Interviewer: What surface of the target, large ribosomal subunit protein uL18, does this 94-residue minibinder cover?

The target sequence is: MKVDRKTATHRRHQRIRRKIAGTPEQPRLAVYRSNRHIYAQVIDDVHQRTLVAASTLEAPLRSGEEGTATCEAATAVGRLVAERAKEKGITAVVFDRGGKLYHGRVKAVADAAREAGLDF

The starting binder is: EKRYVFLMAPFFGKRIEFMFFDKLEQKFIFIPGPGIKPKLHDDMTKEEIEKVVEEIVEEVYKDPELKKKIEELGFSKEELKEEMRDFFENNYLQ

This is the structural model for those sequences.
């Protein structure tokens, strides 16, 4: 079956375009990248504040290797942000992939956070 | 080289929160941004991104206290634009 641009546009409308909102009871776990780094935040959108964060910029996660935005780096970020969330009594979150497809580095953050004990 | 690294994480509320990382103190710094809600969606073009960046930076520079905080962290107006452009291109550009 051939998919033209109009049909492909219909399928593109299924991409995540909604804004996911976190609450104090179920904050938003968001994953973002900058030019050379990955970071994650757990965000209370009601009170407009970040409850915890983790980044490859931090000394424990910083690597001397190229690609501080690798899947290994993303796994470490996911683990650390989840540990910090749990220290503050946060166990349930909503995951926000931030406009990225759910694979690769974004998936690595999510998988690591889930393995470290966050429910989502 | 720079002590402070710009990160930025938009909220779903009515405000952007600027996030920086202090490499010396090893701490995140959160600065409430302007009280606007940028038009963000997943498949933004570079033109749409540039418009949002300009909109946010204009609001920052209308607020003398916020401008001062950003400049004290070592970011010129043009550097702030570049960091925000990089952020939006990495997270919203298709």

Designer: It covers the target's sheet around Tyr32, Tyr39, Gln41 and Thr50, and the stretch from Ala53 to Ala59. The binder's three strands supply most contacts, helped by its third helix. Every gain, loss or unchanged result here, like every structure, is computed rather than measured.

Interviewer: So if I introduce A9P+F28M+F30E into the binder, does predicted binding go down?

Designer: Yes, it drops sharply. In the binder's third strand, Phe28 lies across target Ala53, Ala54, Ser55 and Glu58, whereas methionine reaches only the alanines. Binder position 30 trades packing against target Thr50 for a hydrogen bond. Position 9 makes no steady contact either way, though proline could distort its strand. The trial doesn't separate these effects.

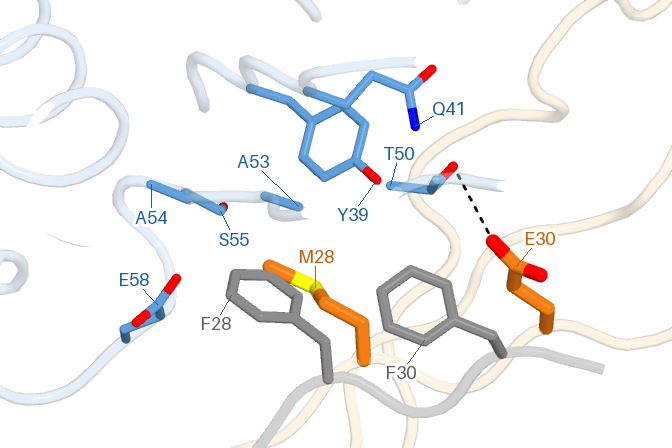
F28M+F30E near target Thr50, Ala53 and Glu58, with old side chains gray, new ones orange and target residues blue. Dashes in these pictures mark polar contacts in a single prediction; the discussion ignores those that don't recur across predictions.

Interviewer: Is the F30T variant predicted to bind worse than the running best, still the starting design?

Designer: No, they're comparable. Threonine gives up the ring's contact with target Thr50, while binder Arg15 gains a hydrogen bond to target Gln48. The ring appears dispensable, but the mutation isn't kept.

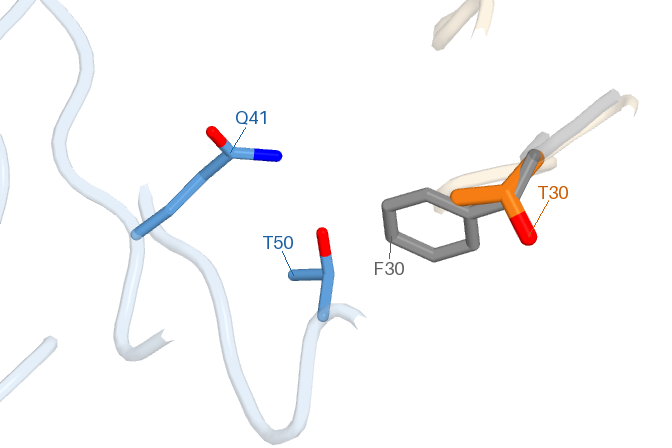
F30T beside target Gln41 and Thr50.

Interviewer: Assess whether M19R+F28M+D86E damages binding.

Designer: It does; modelled binding suffers. Binder Met19, in the second strand, rests against target Tyr39 and Gln41, and charged arginine holds neither. Binder Met28 leaves the alanine patch for target Gln41, and the binder shifts. A hydrogen bond from binder Glu86 to target Asn35 apparently can't make up for the lost packing.

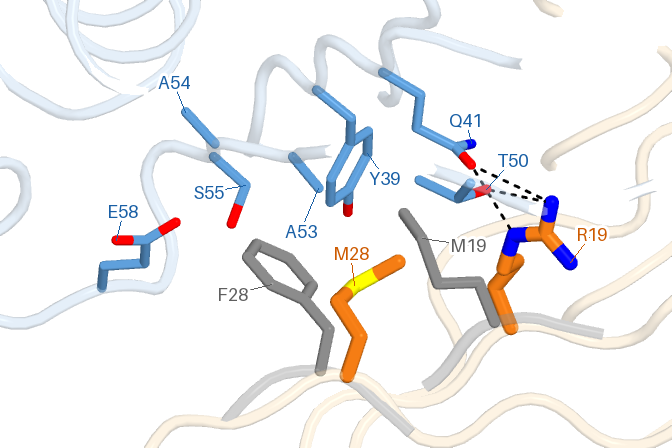
M19R+F28M with target Tyr39, Gln41, Ala53 and Ala54.

Interviewer: What's the binding outcome of V5F+M19R+D86Y?

Designer: A large predicted reduction. Originally, binder Val5 touches target Leu57, binder Met19 touches target Tyr39 and Gln41, and binder Asp86 touches target Asn35. The variant can't be placed reliably, so there are no new contacts to explain the loss.

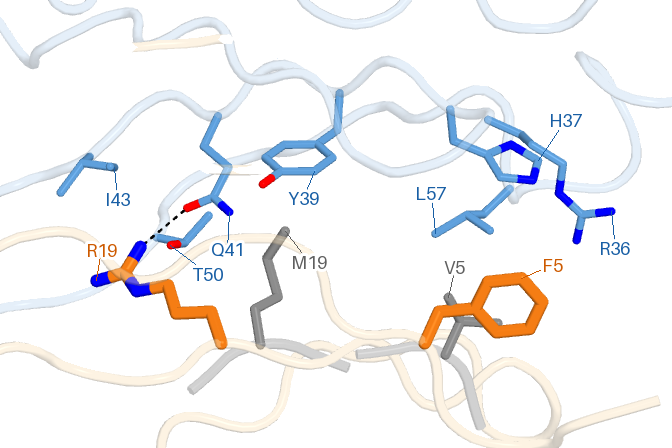
V5F+M19R near target Tyr39, Gln41 and Leu57.

Interviewer: Is the L7A+F11M+F12L variant a stronger binder than the running best?

Designer: Yes, it's predicted to be stronger, and it is carried forward. Both first-strand phenylalanines only graze target Arg28 and Asp45. Now binder Met11 makes a backbone hydrogen bond to target Arg28, and binder Leu12 nestles against target Ile43, Gln48 and Arg49. Binder Gly13 and Lys14 add backbone bonds to target Asp45 and Gln48, while binder Ala7 keeps the bond to target Tyr39 but loses target Leu57. Slimmer side chains may let the backbone approach, though no single mutation can be credited.

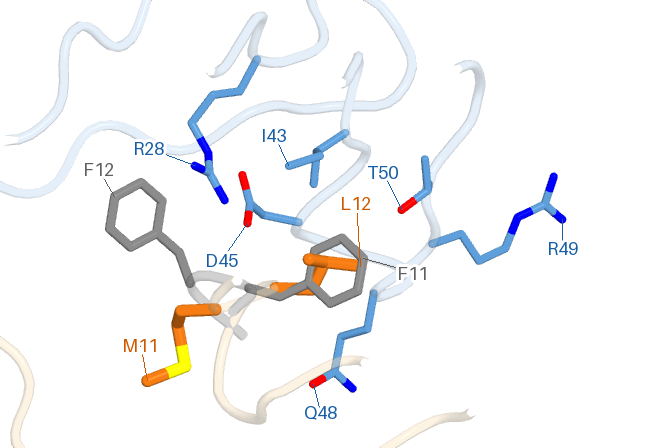
F11M+F12L by target Arg28, Ile43 and Gln48, with the old binder laid onto the new pose.

Interviewer: If I add M8F+M11F+M19L, does binding go down?

Designer: Yes, the prediction drops. Binder Met8 fits against target Tyr32, Tyr39 and Gln41, where rigid phenylalanine finds no steady contact. Binder Leu19 only brushes target Gln41 and Ala53, which methionine reaches well. With binder Phe11 back, the backbone bonds to target Arg28, Asp45 and Gln48 disappear, consistent with bulk holding that segment away.

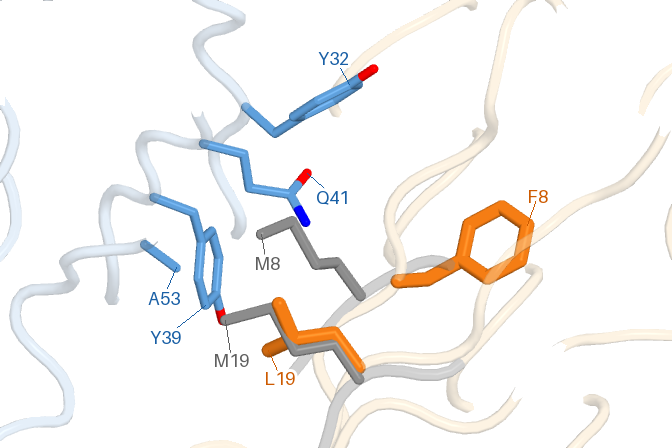
M8F+M19L among target Tyr32, Tyr39, Gln41 and Ala53.

Interviewer: Is K14S worse than the running best?

Designer: No, computed binding is comparable. This binder loop position hydrogen-bonds to target Gln48 with either residue, so lysine's length and charge seem unnecessary. The running best is unchanged.

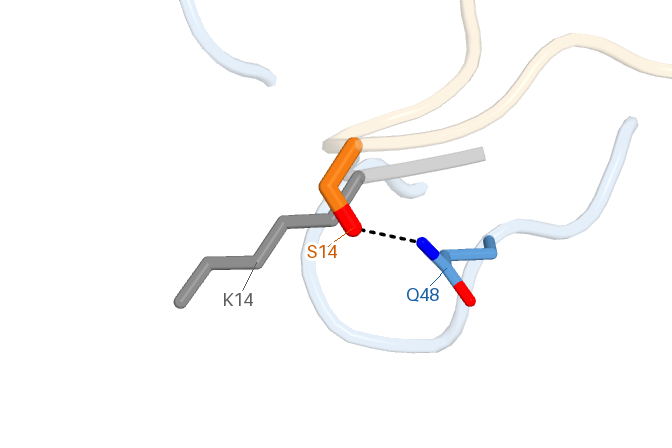
K14S next to target Gln48.

Interviewer: Assess whether M11G+F30L+F87W damages binding.

Designer: It does; predicted binding suffers badly. Yet the mutated positions keep their respective contacts with target Arg28, Thr50 and Tyr32, and only binder Lys14's bond to target Gln48 goes. Glycine may loosen the strand, but the contacts don't explain so large a loss.

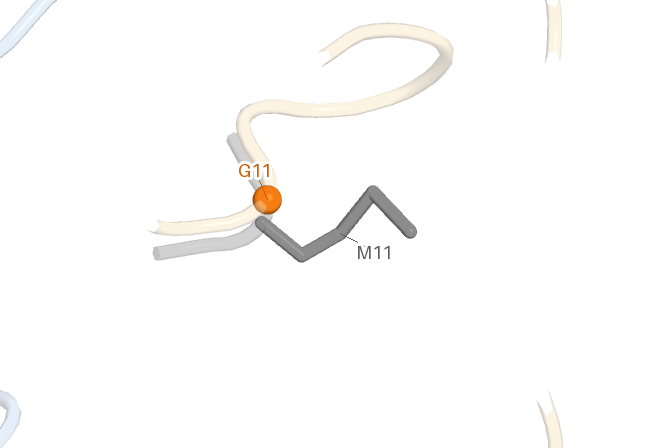
M11G, with no target residue close enough to draw.

Interviewer: What's the outcome of L12S+Q26G+D42E?

Designer: No meaningful shift in predicted binding, so none is kept. Binder Ser12 replaces some of leucine's packing with hydrogen bonds to the backbone of target Gln48 and Arg49. Binder Gly26 loses target Ala59, and binder Glu42 lacks aspartate's salt bridge to target Arg17. Gains and losses may cancel.

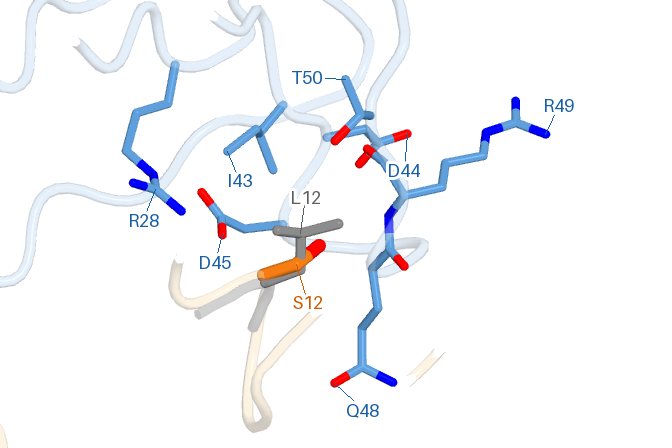
L12S near target Ile43, Gln48 and Arg49.

Interviewer: Is L12F+K37E+N91R a stronger binder than the running best?

Designer: No, it's modelled as much weaker. Binder Phe12 touches more of the target than leucine, and binder Glu37 removes a like-charge pairing with target Lys19. But in the third helix, binder Arg91 loses asparagine's hydrogen bonds to target Lys100 and the backbone of target Arg33. Added positive charge beside those basic residues could be costly, though that isn't isolated.

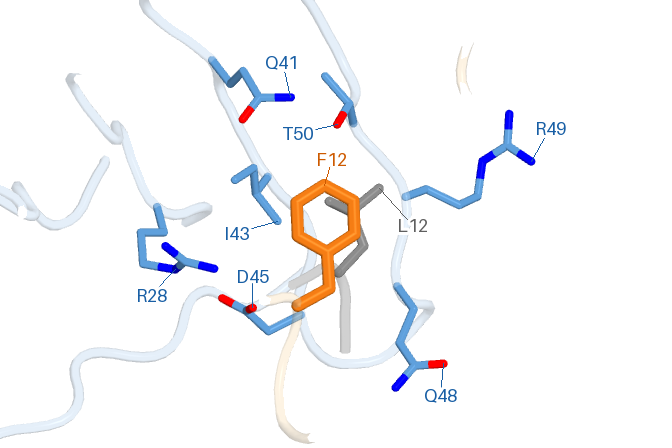
L12F with target Ile43, Gln48, Arg49 and Thr50.

Interviewer: So if I introduce M8Q, does binding go down?

Designer: No, predicted binding goes up, making this the running best. Like methionine, binder Gln8 lies against target Tyr32 and Tyr39, and its amide adds a hydrogen bond to target Gln41. That bond plausibly explains the gain, even though binder Asn90 and Asn91 lose contacts.

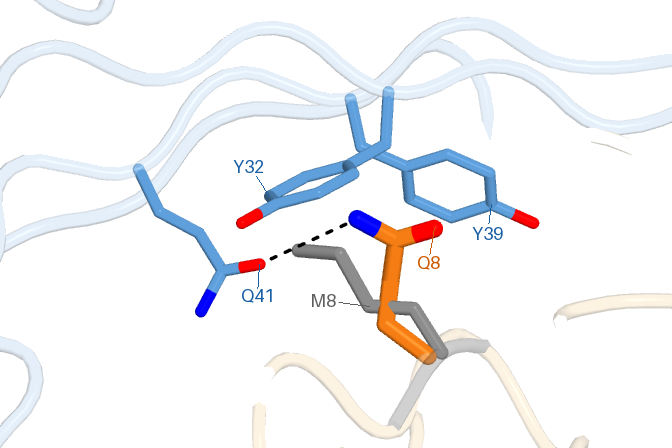
M8Q among target Tyr32, Tyr39 and Gln41.

Interviewer: Is Q8M+P10T+F30E worse at binding than that?

Designer: No, it's predicted to be better, and all three are carried forward. Binder position 8 gives up its hydrogen bond to target Gln41, but binder Thr10 supplies one while keeping proline's contact with target Tyr32. Binder Glu30 scarcely reaches target Thr50. Since Q8M merely undoes a helpful mutation, the gain probably comes from the other two, with the contacts pointing toward threonine.

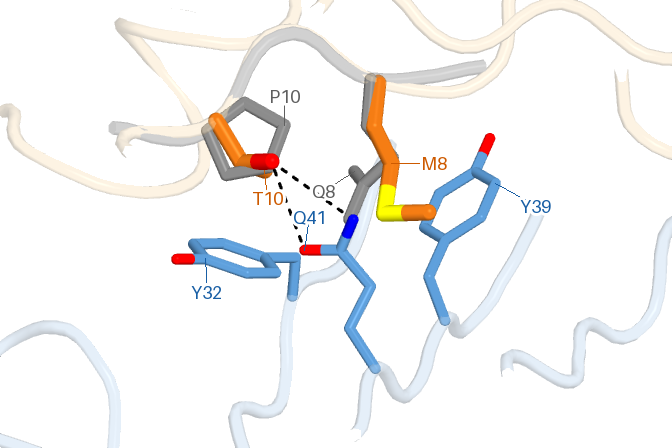
Q8M+P10T beside target Tyr32, Tyr39 and Gln41.

Interviewer: Assess whether T10S+K14Y+F87Y damages binding.

Designer: It does; computed binding suffers. Binder Ser10 still bonds to target Gln41 but, lacking threonine's methyl group, stops packing against it and target Tyr32. Binder Tyr87 loses phenylalanine's contact with target Tyr39, and binder position 14 stays peripheral. Either packing loss could matter.

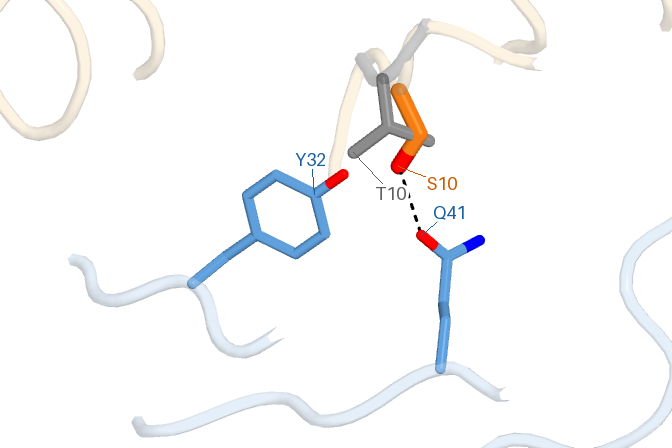
T10S with target Tyr32 and Gln41.

Interviewer: What's the binding outcome of F28L?

Designer: A large predicted reduction, attributable to this mutation alone. Without binder Phe28 spanning target Ala53, Ala54, Ser55 and Glu58, no dependable arrangement emerges. A broad, flat ring probably covers those small side chains as branched leucine cannot, which also fits both trials with methionine there.

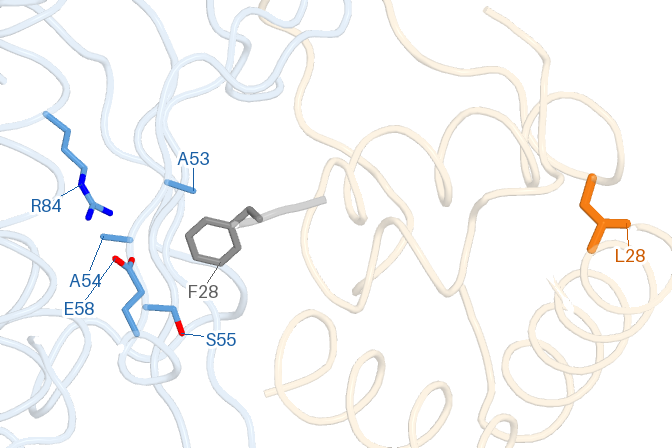
F28L near target Ala53, Ala54, Ser55 and Glu58, with the variant laid onto the earlier pose.

Interviewer: Is G13I stronger than the running best?

Designer: No, it's expected to be far weaker. Binder Gly13, in the loop after the first strand, makes a backbone hydrogen bond to target Asp45. With isoleucine, the binder's placement is uncertain. I infer that the turn needs glycine's small size or its unusual backbone angles.

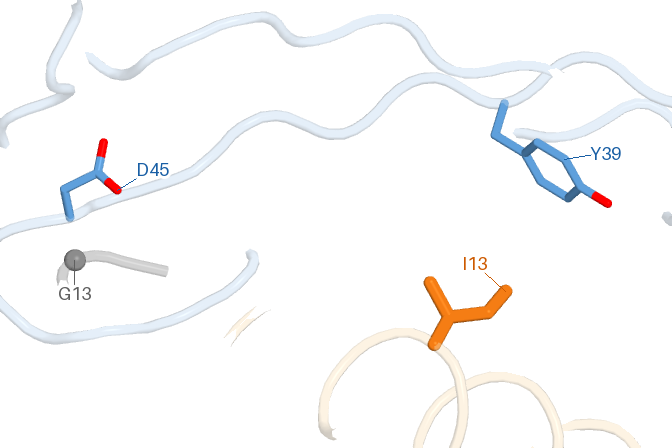
G13I near target Tyr39 and Asp45, with the variant laid onto the earlier pose.

Interviewer: If I introduce M8G+K14D+F21Y, does binding go down?

Designer: Yes, it drops in the prediction. Binder Gly8 has no side chain to lay against target Tyr39 and Gln41, a plausible cost. Binder Tyr21 keeps the ring's contacts with target Leu57 and Glu58, but binder Gln26 lets go of target Ala59. Binder Asp14, like lysine, hardly engages.

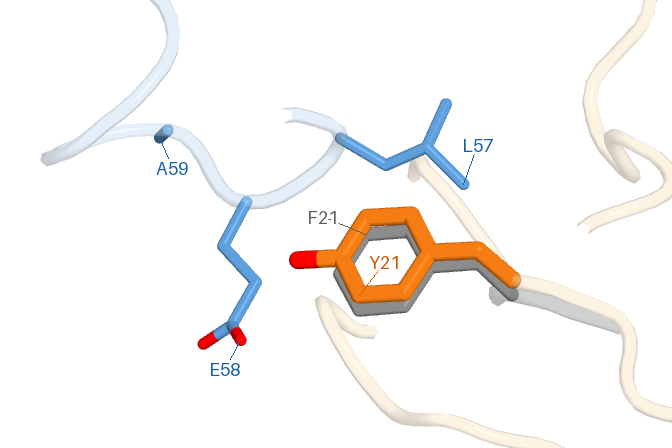
F21Y beside target Leu57, Glu58 and Ala59.

Interviewer: Is F21L+E30D+D42L worse than the running best?

Designer: Yes, predicted binding is far worse, and the binder sits differently. Binder Leu21 loses target Leu57 and Glu58, binder Asp30 makes no steady contact, and nonpolar binder Leu42 can't reproduce aspartate's hydrogen bond to the backbone of target Gly99. The blame can't be divided.

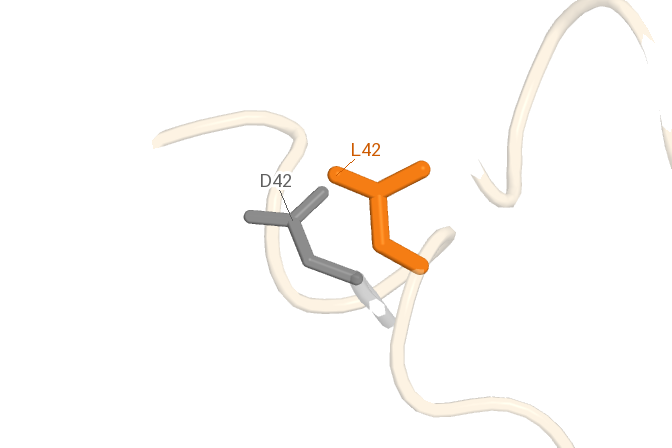
D42L, with the old binder laid onto the new pose and no target residue close enough to draw.

Interviewer: Assess whether R15Y+E30K+N91D damages binding.

Designer: It does; modelled binding suffers greatly. Binder Tyr15 keeps arginine's contact with target Gln48, and binder Lys30 bonds to target Thr50's backbone. Binder Asp91 gains a salt bridge to target Lys100 but loses the bond to target Arg33. The binder's backbone bonds to target Arg28 and Asp45 also vanish, and these losses may outweigh the gains.

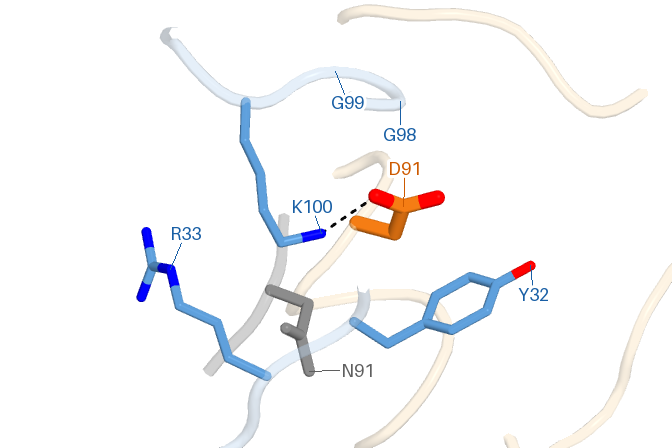
N91D near target Tyr32, Arg33 and Lys100.

Interviewer: Which design comes out best overall?

Designer: The one carrying L7A+P10T+F11M+F12L+F30E. It is predicted to bind far better than the start, with a confidently modelled interface.

Its sequence is: EKRYVFAMATMLGKRIEFMFFDKLEQKFIEIPGPGIKPKLHDDMTKEEIEKVVEEIVEEVYKDPELKKKIEELGFSKEELKEEMRDFFENNYLQ

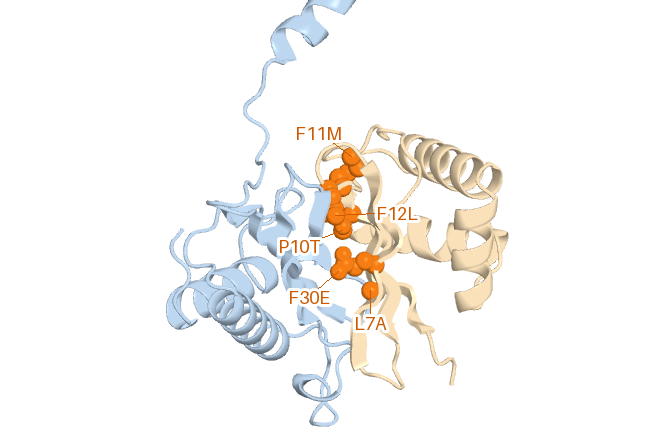
The final complex, with the target pale blue, the binder pale orange and side chains that differ from the start as orange spheres.

Interviewer: What does this target want from a binder?

Designer: The predictions favor a first strand that lies close, with binder Ala7, Met11 and Leu12 as a group, and Gly13 in the turn bonding to target Asp45. Around target Tyr32, Tyr39 and Gln41, they favor packing plus a hydrogen bond, supplied by binder Gln8 or by Thr10 alongside Met8. The target's alanine patch calls for binder Phe28. Less certainly, since the evidence comes from combined mutations, they favor keeping binder Met19, Phe21 and Phe87 for packing and Asn91 for hydrogen bonding.

Binder positions 14 and 30 tolerate small polar residues. The predictions argue against bulk at binder position 13, losing the ring at 28 and, more tentatively, arginine at 19 and glycine or phenylalanine at 8 or 11.